Changing a nanobody against a Paenibacillus acyl carrier protein

A phenylalanine on one of the target's helices is the landmark of this site, with several side chains of the starting nanobody (VHH) gathered around it. The target is an acyl carrier protein from Paenibacillus. Every structure and binding effect here is computed, not measured.

Target sequence: MLNETNAFERLKKVLAESLDIEPNDIQLNQKLFVDYTVESTETLEITFRLEQEFDLTMEDDEFWNIANLIANNGMYNGKFTEEAVQLIQSNFDISEDVIQSLDSPFSIYHHITINDLLKYTLKKTNNS

Starting nanobody: EVQLVESGGGLVQAGGSLRLSCVASGILLDDSPVAWYRQPPGNERDWVATIFGRMLFYADSVKGRFTVSRDNAKNTLYLQMNSLEPEDTATYYCWDNKHSIWGQGTLVTVSS

Numbering runs sequentially along each chain and follows no antibody scheme. The landmark is target Phe106, met by binder Pro33 in CDR1, Trp47 in the framework, and Thr50, Phe52 and Phe57 in CDR2. Each step changes the binder and is compared with the parent sequence, meaning the best design so far.

Step 1. Threonine 50, which rests against target Phe106, goes to methionine. This change greatly weakens predicted affinity, and no reliable binding arrangement emerges. The space beside the ring may be too tight for a long side chain.

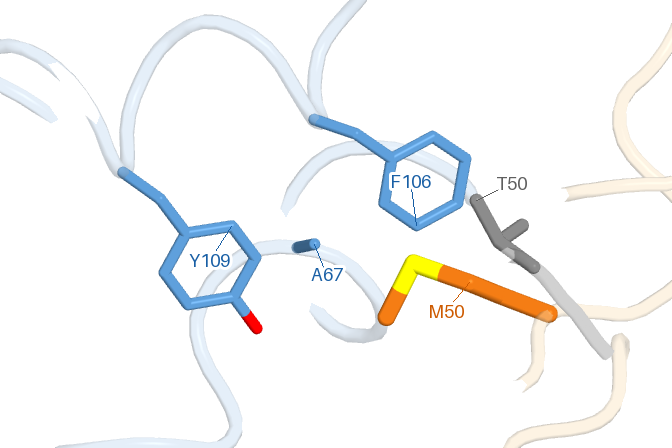
Threonine 50 to methionine near target Ala67, Phe106 and Tyr109, with the old side chain gray, the new one orange and target residues blue. Each close-up shows one of several predicted models, with close polar atoms joined by dashes; the description keeps to bonds found in a majority of the models.

Step 2. Methionine 55 in CDR2, touching target Phe33, Glu39, Ser40 and Thr43, goes to serine. With serine present, modelled binding appears sharply diminished, and the binder cannot be placed with confidence. Serine is probably too short and polar to fill the same space.

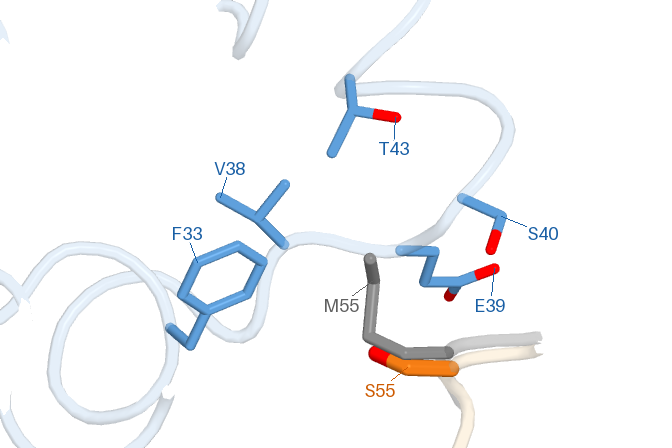
Methionine 55 to serine, laid onto the parent's pose, near target Phe33, Glu39, Ser40 and Thr43.

Step 3. Phenylalanine 57, lying against target Phe106 and Tyr109, goes to methionine. Introducing it is predicted to lower binding severely. No dependable pose results, which suggests that this aromatic patch needs more than a flexible hydrophobic chain.

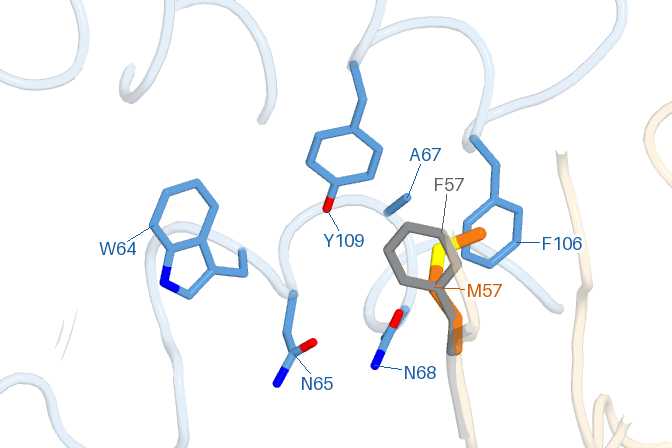
Phenylalanine 57 to methionine, laid onto the parent's pose, near target Asn68, Phe106 and Tyr109.

Step 4. Serine 32 in CDR1, which has no lasting target contact, goes to aspartate. The variant is a keeper, predicted to bind better, and becomes the parent sequence. Asp32 makes no steady contact either, so the contacts do not explain the gain.

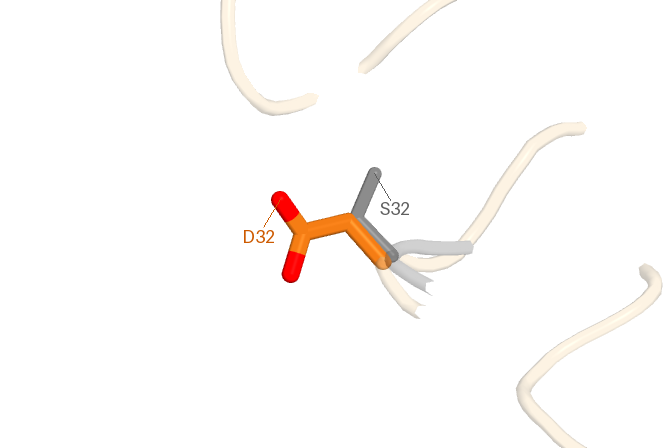
Serine 32 to aspartate, with no target residue close enough to draw.

Step 5. Proline 33, which touches target Ser104 and Phe106, goes to isoleucine. This weakens predicted affinity, so proline stays. Ile33 meets target Phe106 and Ser107, while binder Phe52 leaves those residues for target Phe33 and Tyr109. Binder Tyr37 also loses its hydrogen bond to the backbone of target Ala71. The rearrangement seems to cost more than it returns.

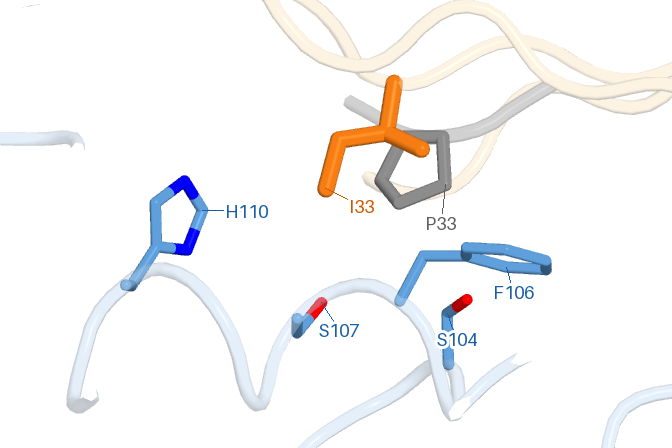
Proline 33 to isoleucine near target Ser104, Phe106, Ser107 and His110.

Step 6. Three changes come together: aspartate 30 to lysine in CDR1, and glycine 53 to arginine and arginine 54 to glycine in CDR2. Of the old residues, only Arg54 has a steady contact, packing and forming a salt bridge with target Glu39. With all three present, computed binding appears enhanced, and they are carried forward. The pose shifts, and Arg53 hydrogen-bonds to the backbone of target Phe33 and Val38, lies along Glu39 and pairs backbone to backbone with Ser40. Gly54 only grazes target Ser40, and Lys30 has no steady partner. Binder Phe52 and Met55 gain target Tyr109, while some contacts elsewhere go. Arg53 is a plausible source of the gain, but this step cannot separate the three.

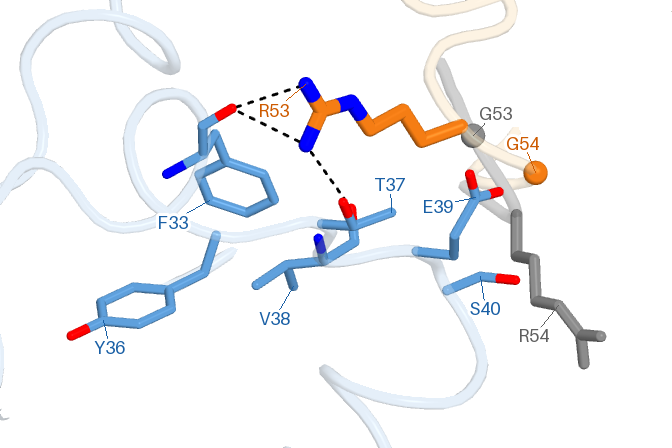
Glycine 53 to arginine and arginine 54 to glycine, with the old binder laid onto the new pose, near target Phe33, Val38, Glu39 and Ser40.

Step 7. Arginine 53, bonded to the backbone of target Phe33 and Val38, goes to lysine. Introducing lysine is expected to lower binding greatly. It keeps the contacts with target Glu39 and Ser40 but loses both of those bonds, and binder Asn97 loses one to target Ser104. Positive charge alone apparently cannot replace arginine's broad array of hydrogen-bond donors.

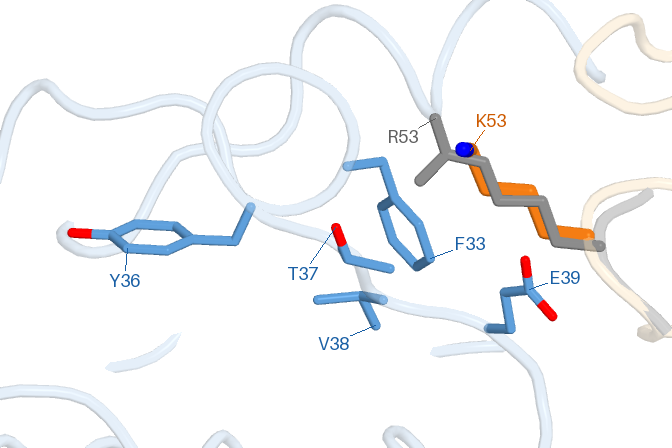
Arginine 53 to lysine near target Phe33, Val38 and Glu39.

Step 8. Tyrosine 58 in CDR2, whose backbone hydrogen-bonds to target Asn72, goes to histidine. This variant is dropped, with far worse predicted binding. His58 only brushes target Asn68 and Asn72, and binder Met55 loses target Tyr109. The tyrosine ring may help hold this stretch of backbone in position.

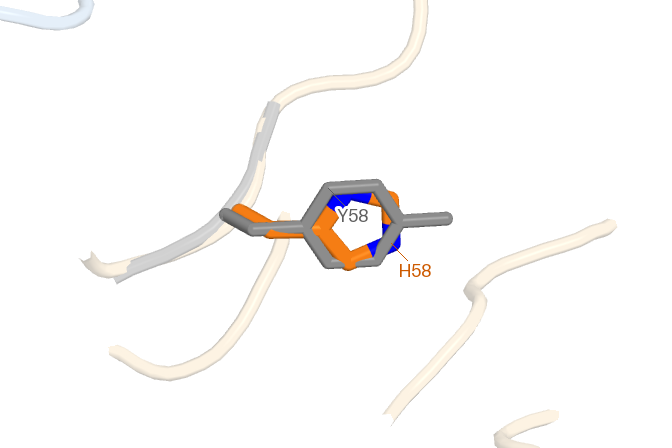
Tyrosine 58 to histidine, with no target residue close enough to draw.

Step 9. Arginine 53, engaging target Phe33 and Val38 through Ser40, goes to methionine. The change weakens predicted affinity. In a shifted pose, Met53 sits against target Phe33, Val34 and His110. Some starting contacts return, but binder Phe52 and Met55 lose target Tyr109. Hydrophobic packing may partly offset the missing hydrogen bonds, which would explain why methionine costs less than lysine.

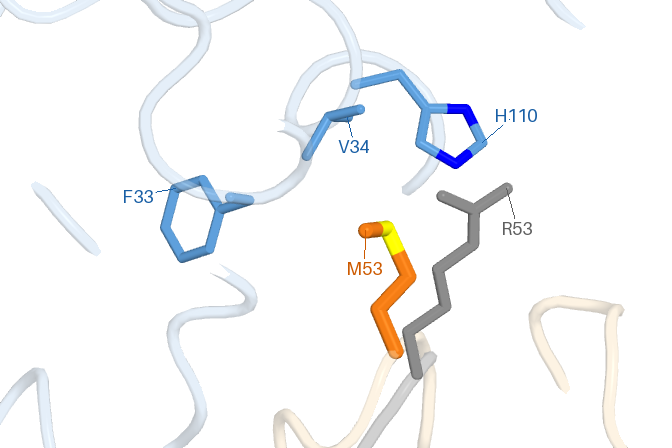
Arginine 53 to methionine, with the old binder laid onto the new pose, near target Phe33, Val34 and His110.

Step 10. Glycine 54, in faint contact with target Ser40, goes to threonine. With threonine there, modelled binding appears greatly diminished, and no trustworthy pose is found. Now that position 53 is no longer glycine, the loop may depend on the flexibility of Gly54.

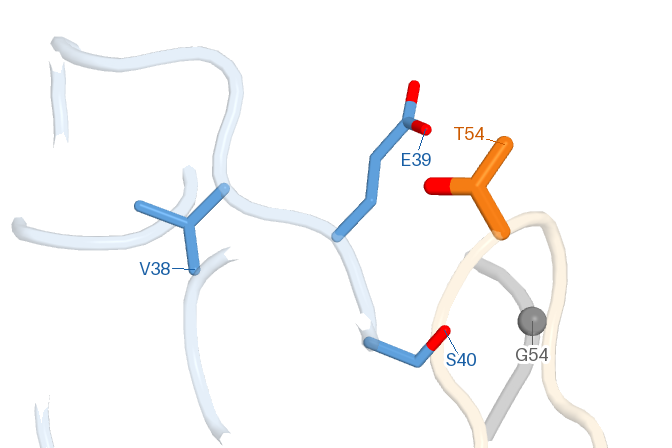
Glycine 54 to threonine near target Val38, Glu39 and Ser40.

Step 11. The changes are threonine 50 to isoleucine, glycine 54 to asparagine and, in CDR3, asparagine 97 to serine. The old residues respectively touch target Phe106, graze Ser40, and hydrogen-bond to Ser104 and Ser107. Introducing the set is predicted to lower binding steeply. The binder's placement becomes uncertain, and no single change can be blamed.

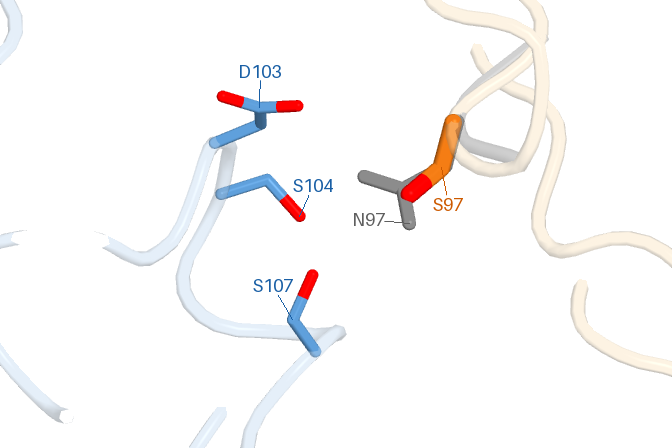
Asparagine 97 to serine, laid onto the parent's pose, near target Diagram residues Asp103, Ser104 and Ser107.

Step 12. Proline 33, now touching only target Phe106, again goes to isoleucine. The variant is kept as the parent sequence, with better predicted binding. Ile33 reaches both target Phe106 and His110, although binder Asn97 loses its bond to target Ser104. The same change hurts in step 5, so the pose adopted in step 6 probably lets the larger side chain pack usefully.

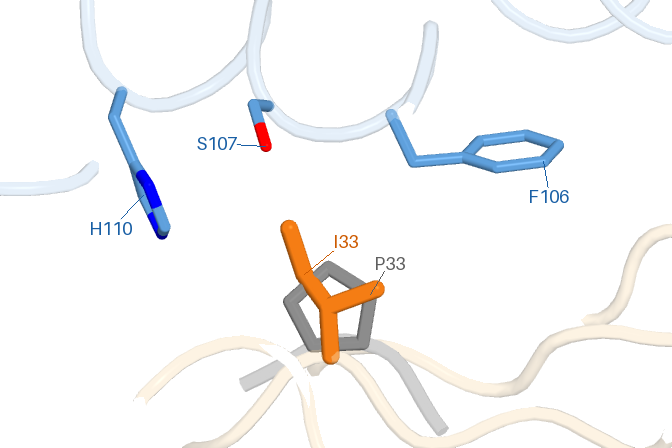
Proline 33 to isoleucine near target Phe106, Ser107 and His110.

Step 13. This step takes threonine 50 to serine, phenylalanine 57 to histidine and asparagine 97 to tyrosine. Thr50 touches target Phe106, Phe57 covers target Asn68, Phe106 and Tyr109, and Asn97 bonds to target Ser107. Together the changes greatly weaken predicted affinity and leave no reliable pose. Poorer packing around target Phe106 is plausible, though the individual effects are unknown.

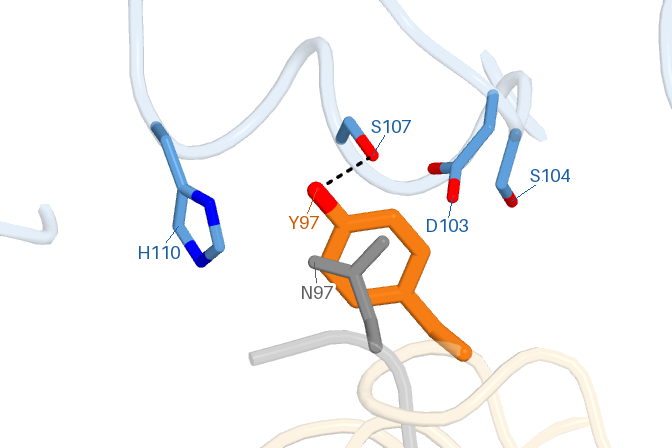
Asparagine 97 to tyrosine near target Asp103, Ser104, Ser107 and His110.

Step 14. Phenylalanine 52, resting on target Phe33 and Tyr109, goes to aspartate. In its presence, computed binding appears diminished. The pose moves, Asp52 hydrogen-bonds to target His110, and binder Trp47 gains target Asn68 and Asn72. However, binder Ile33 loses target His110, and Arg53 loses its bond to target Phe33. The new contacts seem not to repay those losses and the missing ring.

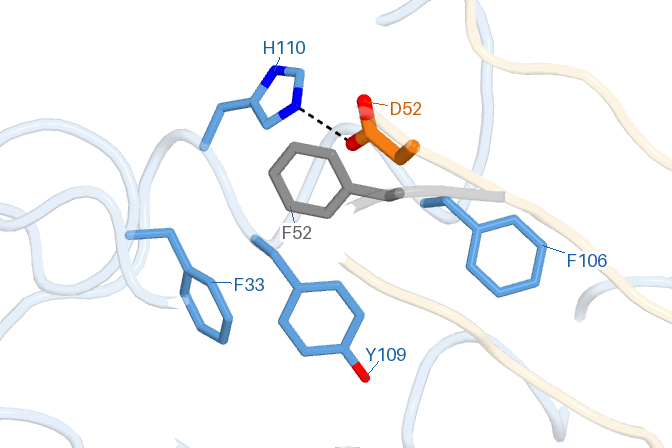
Phenylalanine 52 to aspartate near target Phe33, Phe106, Tyr109 and His110.

Step 15. Phenylalanine 52, with the same two aromatic partners, goes to methionine. Introducing it is expected to lower binding sharply. Met52 still touches both, but binder Ile33 loses target His110, Met55 loses target Tyr109, and the Tyr58 backbone switches from target Asn72 to Asn68. The rigid ring may help position its neighbours.

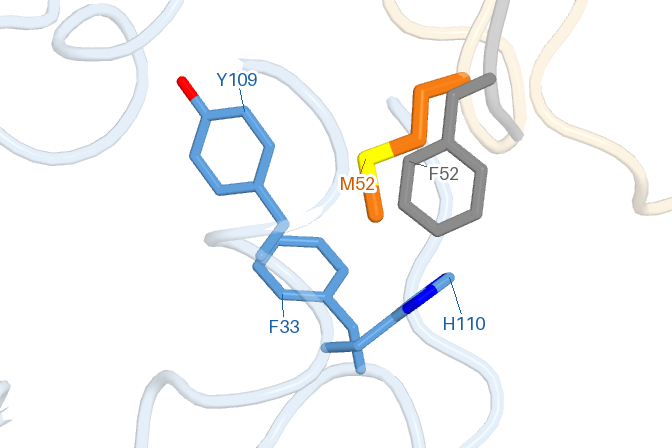
Phenylalanine 52 to methionine near target Phe33, Tyr109 and His110.

Step 16. The changes are arginine 53 to isoleucine, phenylalanine 57 to arginine and tyrosine 58 to aspartate. Arg53 bonds to the target backbone, Phe57 covers target Asn68, Phe106 and Tyr109, and Tyr58 bonds to target Asn72. The variant is dropped, as it is predicted to bind far worse. No convincing pose remains, perhaps because several anchors are disturbed at once.

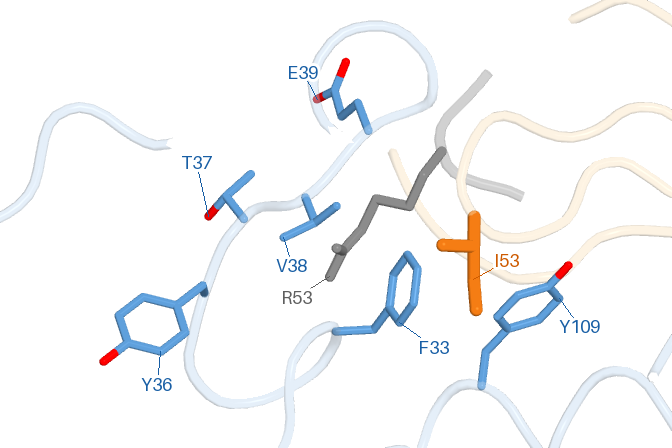
Arginine 53 to isoleucine, laid onto the parent's pose, near target Phe33, Val38, Glu39 and Tyr109.

Step 17. Phenylalanine 52, against target Phe33 and Tyr109, goes to isoleucine. This weakens predicted affinity severely. The binder shifts, and Ile52 merely skims target Phe106 and His110. Despite gains at binder Trp47 and Leu56, Ile33 loses target His110 and Arg53 loses its bond to target Val38. Shape seems to matter more here than hydrophobicity, though the contacts do not explain why aspartate is the mildest replacement.

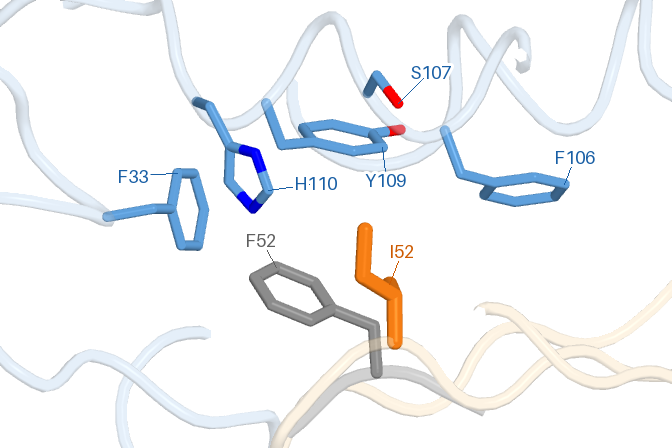
Phenylalanine 52 to isoleucine near target Phe33, Phe106, Tyr109 and His110.

Step 18. Histidine 99 in CDR3, without a steady target contact, goes to tyrosine. Modelled binding appears essentially unaffected, and the parent sequence stays. Tyr99 finds no lasting partner either, which probably explains the result.

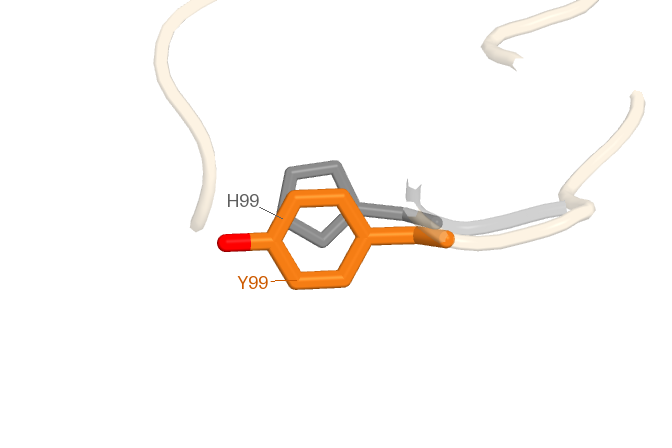
Histidine 99 to tyrosine, with no target residue close enough to draw.

The best design overall comes from step 12: EVQLVESGGGLVQAGGSLRLSCVASGILLKDDIVAWYRQPPGNERDWVATIFRGMLFYADSVKGRFTVSRDNAKNTLYLQMNSLEPEDTATYYCWDNKHSIWGQGTLVTVSS

It carries Lys30, Asp32, Ile33, Arg53 and Gly54, has a confidently modelled interface, and is predicted to bind far better than the start.

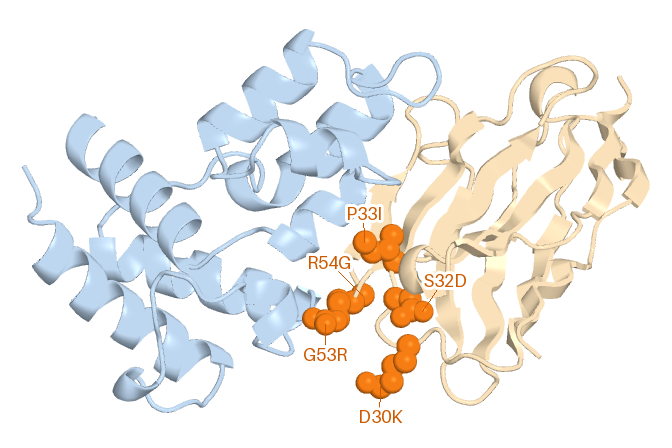
The final complex, with the target pale blue, the binder pale orange and side chains that differ from the start as orange spheres.

For this target, the predictions favor close packing around its aromatic residues. Binder Ile33, Trp47, a compact Thr50 and Phe57 surround target Phe106, with isoleucine helping only after the changes of step 6. Target Phe33 and Tyr109 are best served by a ring at binder position 52 and a long hydrophobic methionine at 55.

On the polar side, they favor binder Arg53 bonding to the target backbone, with glycine next to it, along with Tyr58, whose backbone meets target Asn72. Binder Asn97 bonds to target Ser107, though it is never changed alone. The things to avoid are a long side chain at 50, a small polar one at 55, losing the ring at 52 or 57, crowding position 54 beside Arg53, and assuming that lysine can stand in for arginine at 53 or histidine for tyrosine at 58.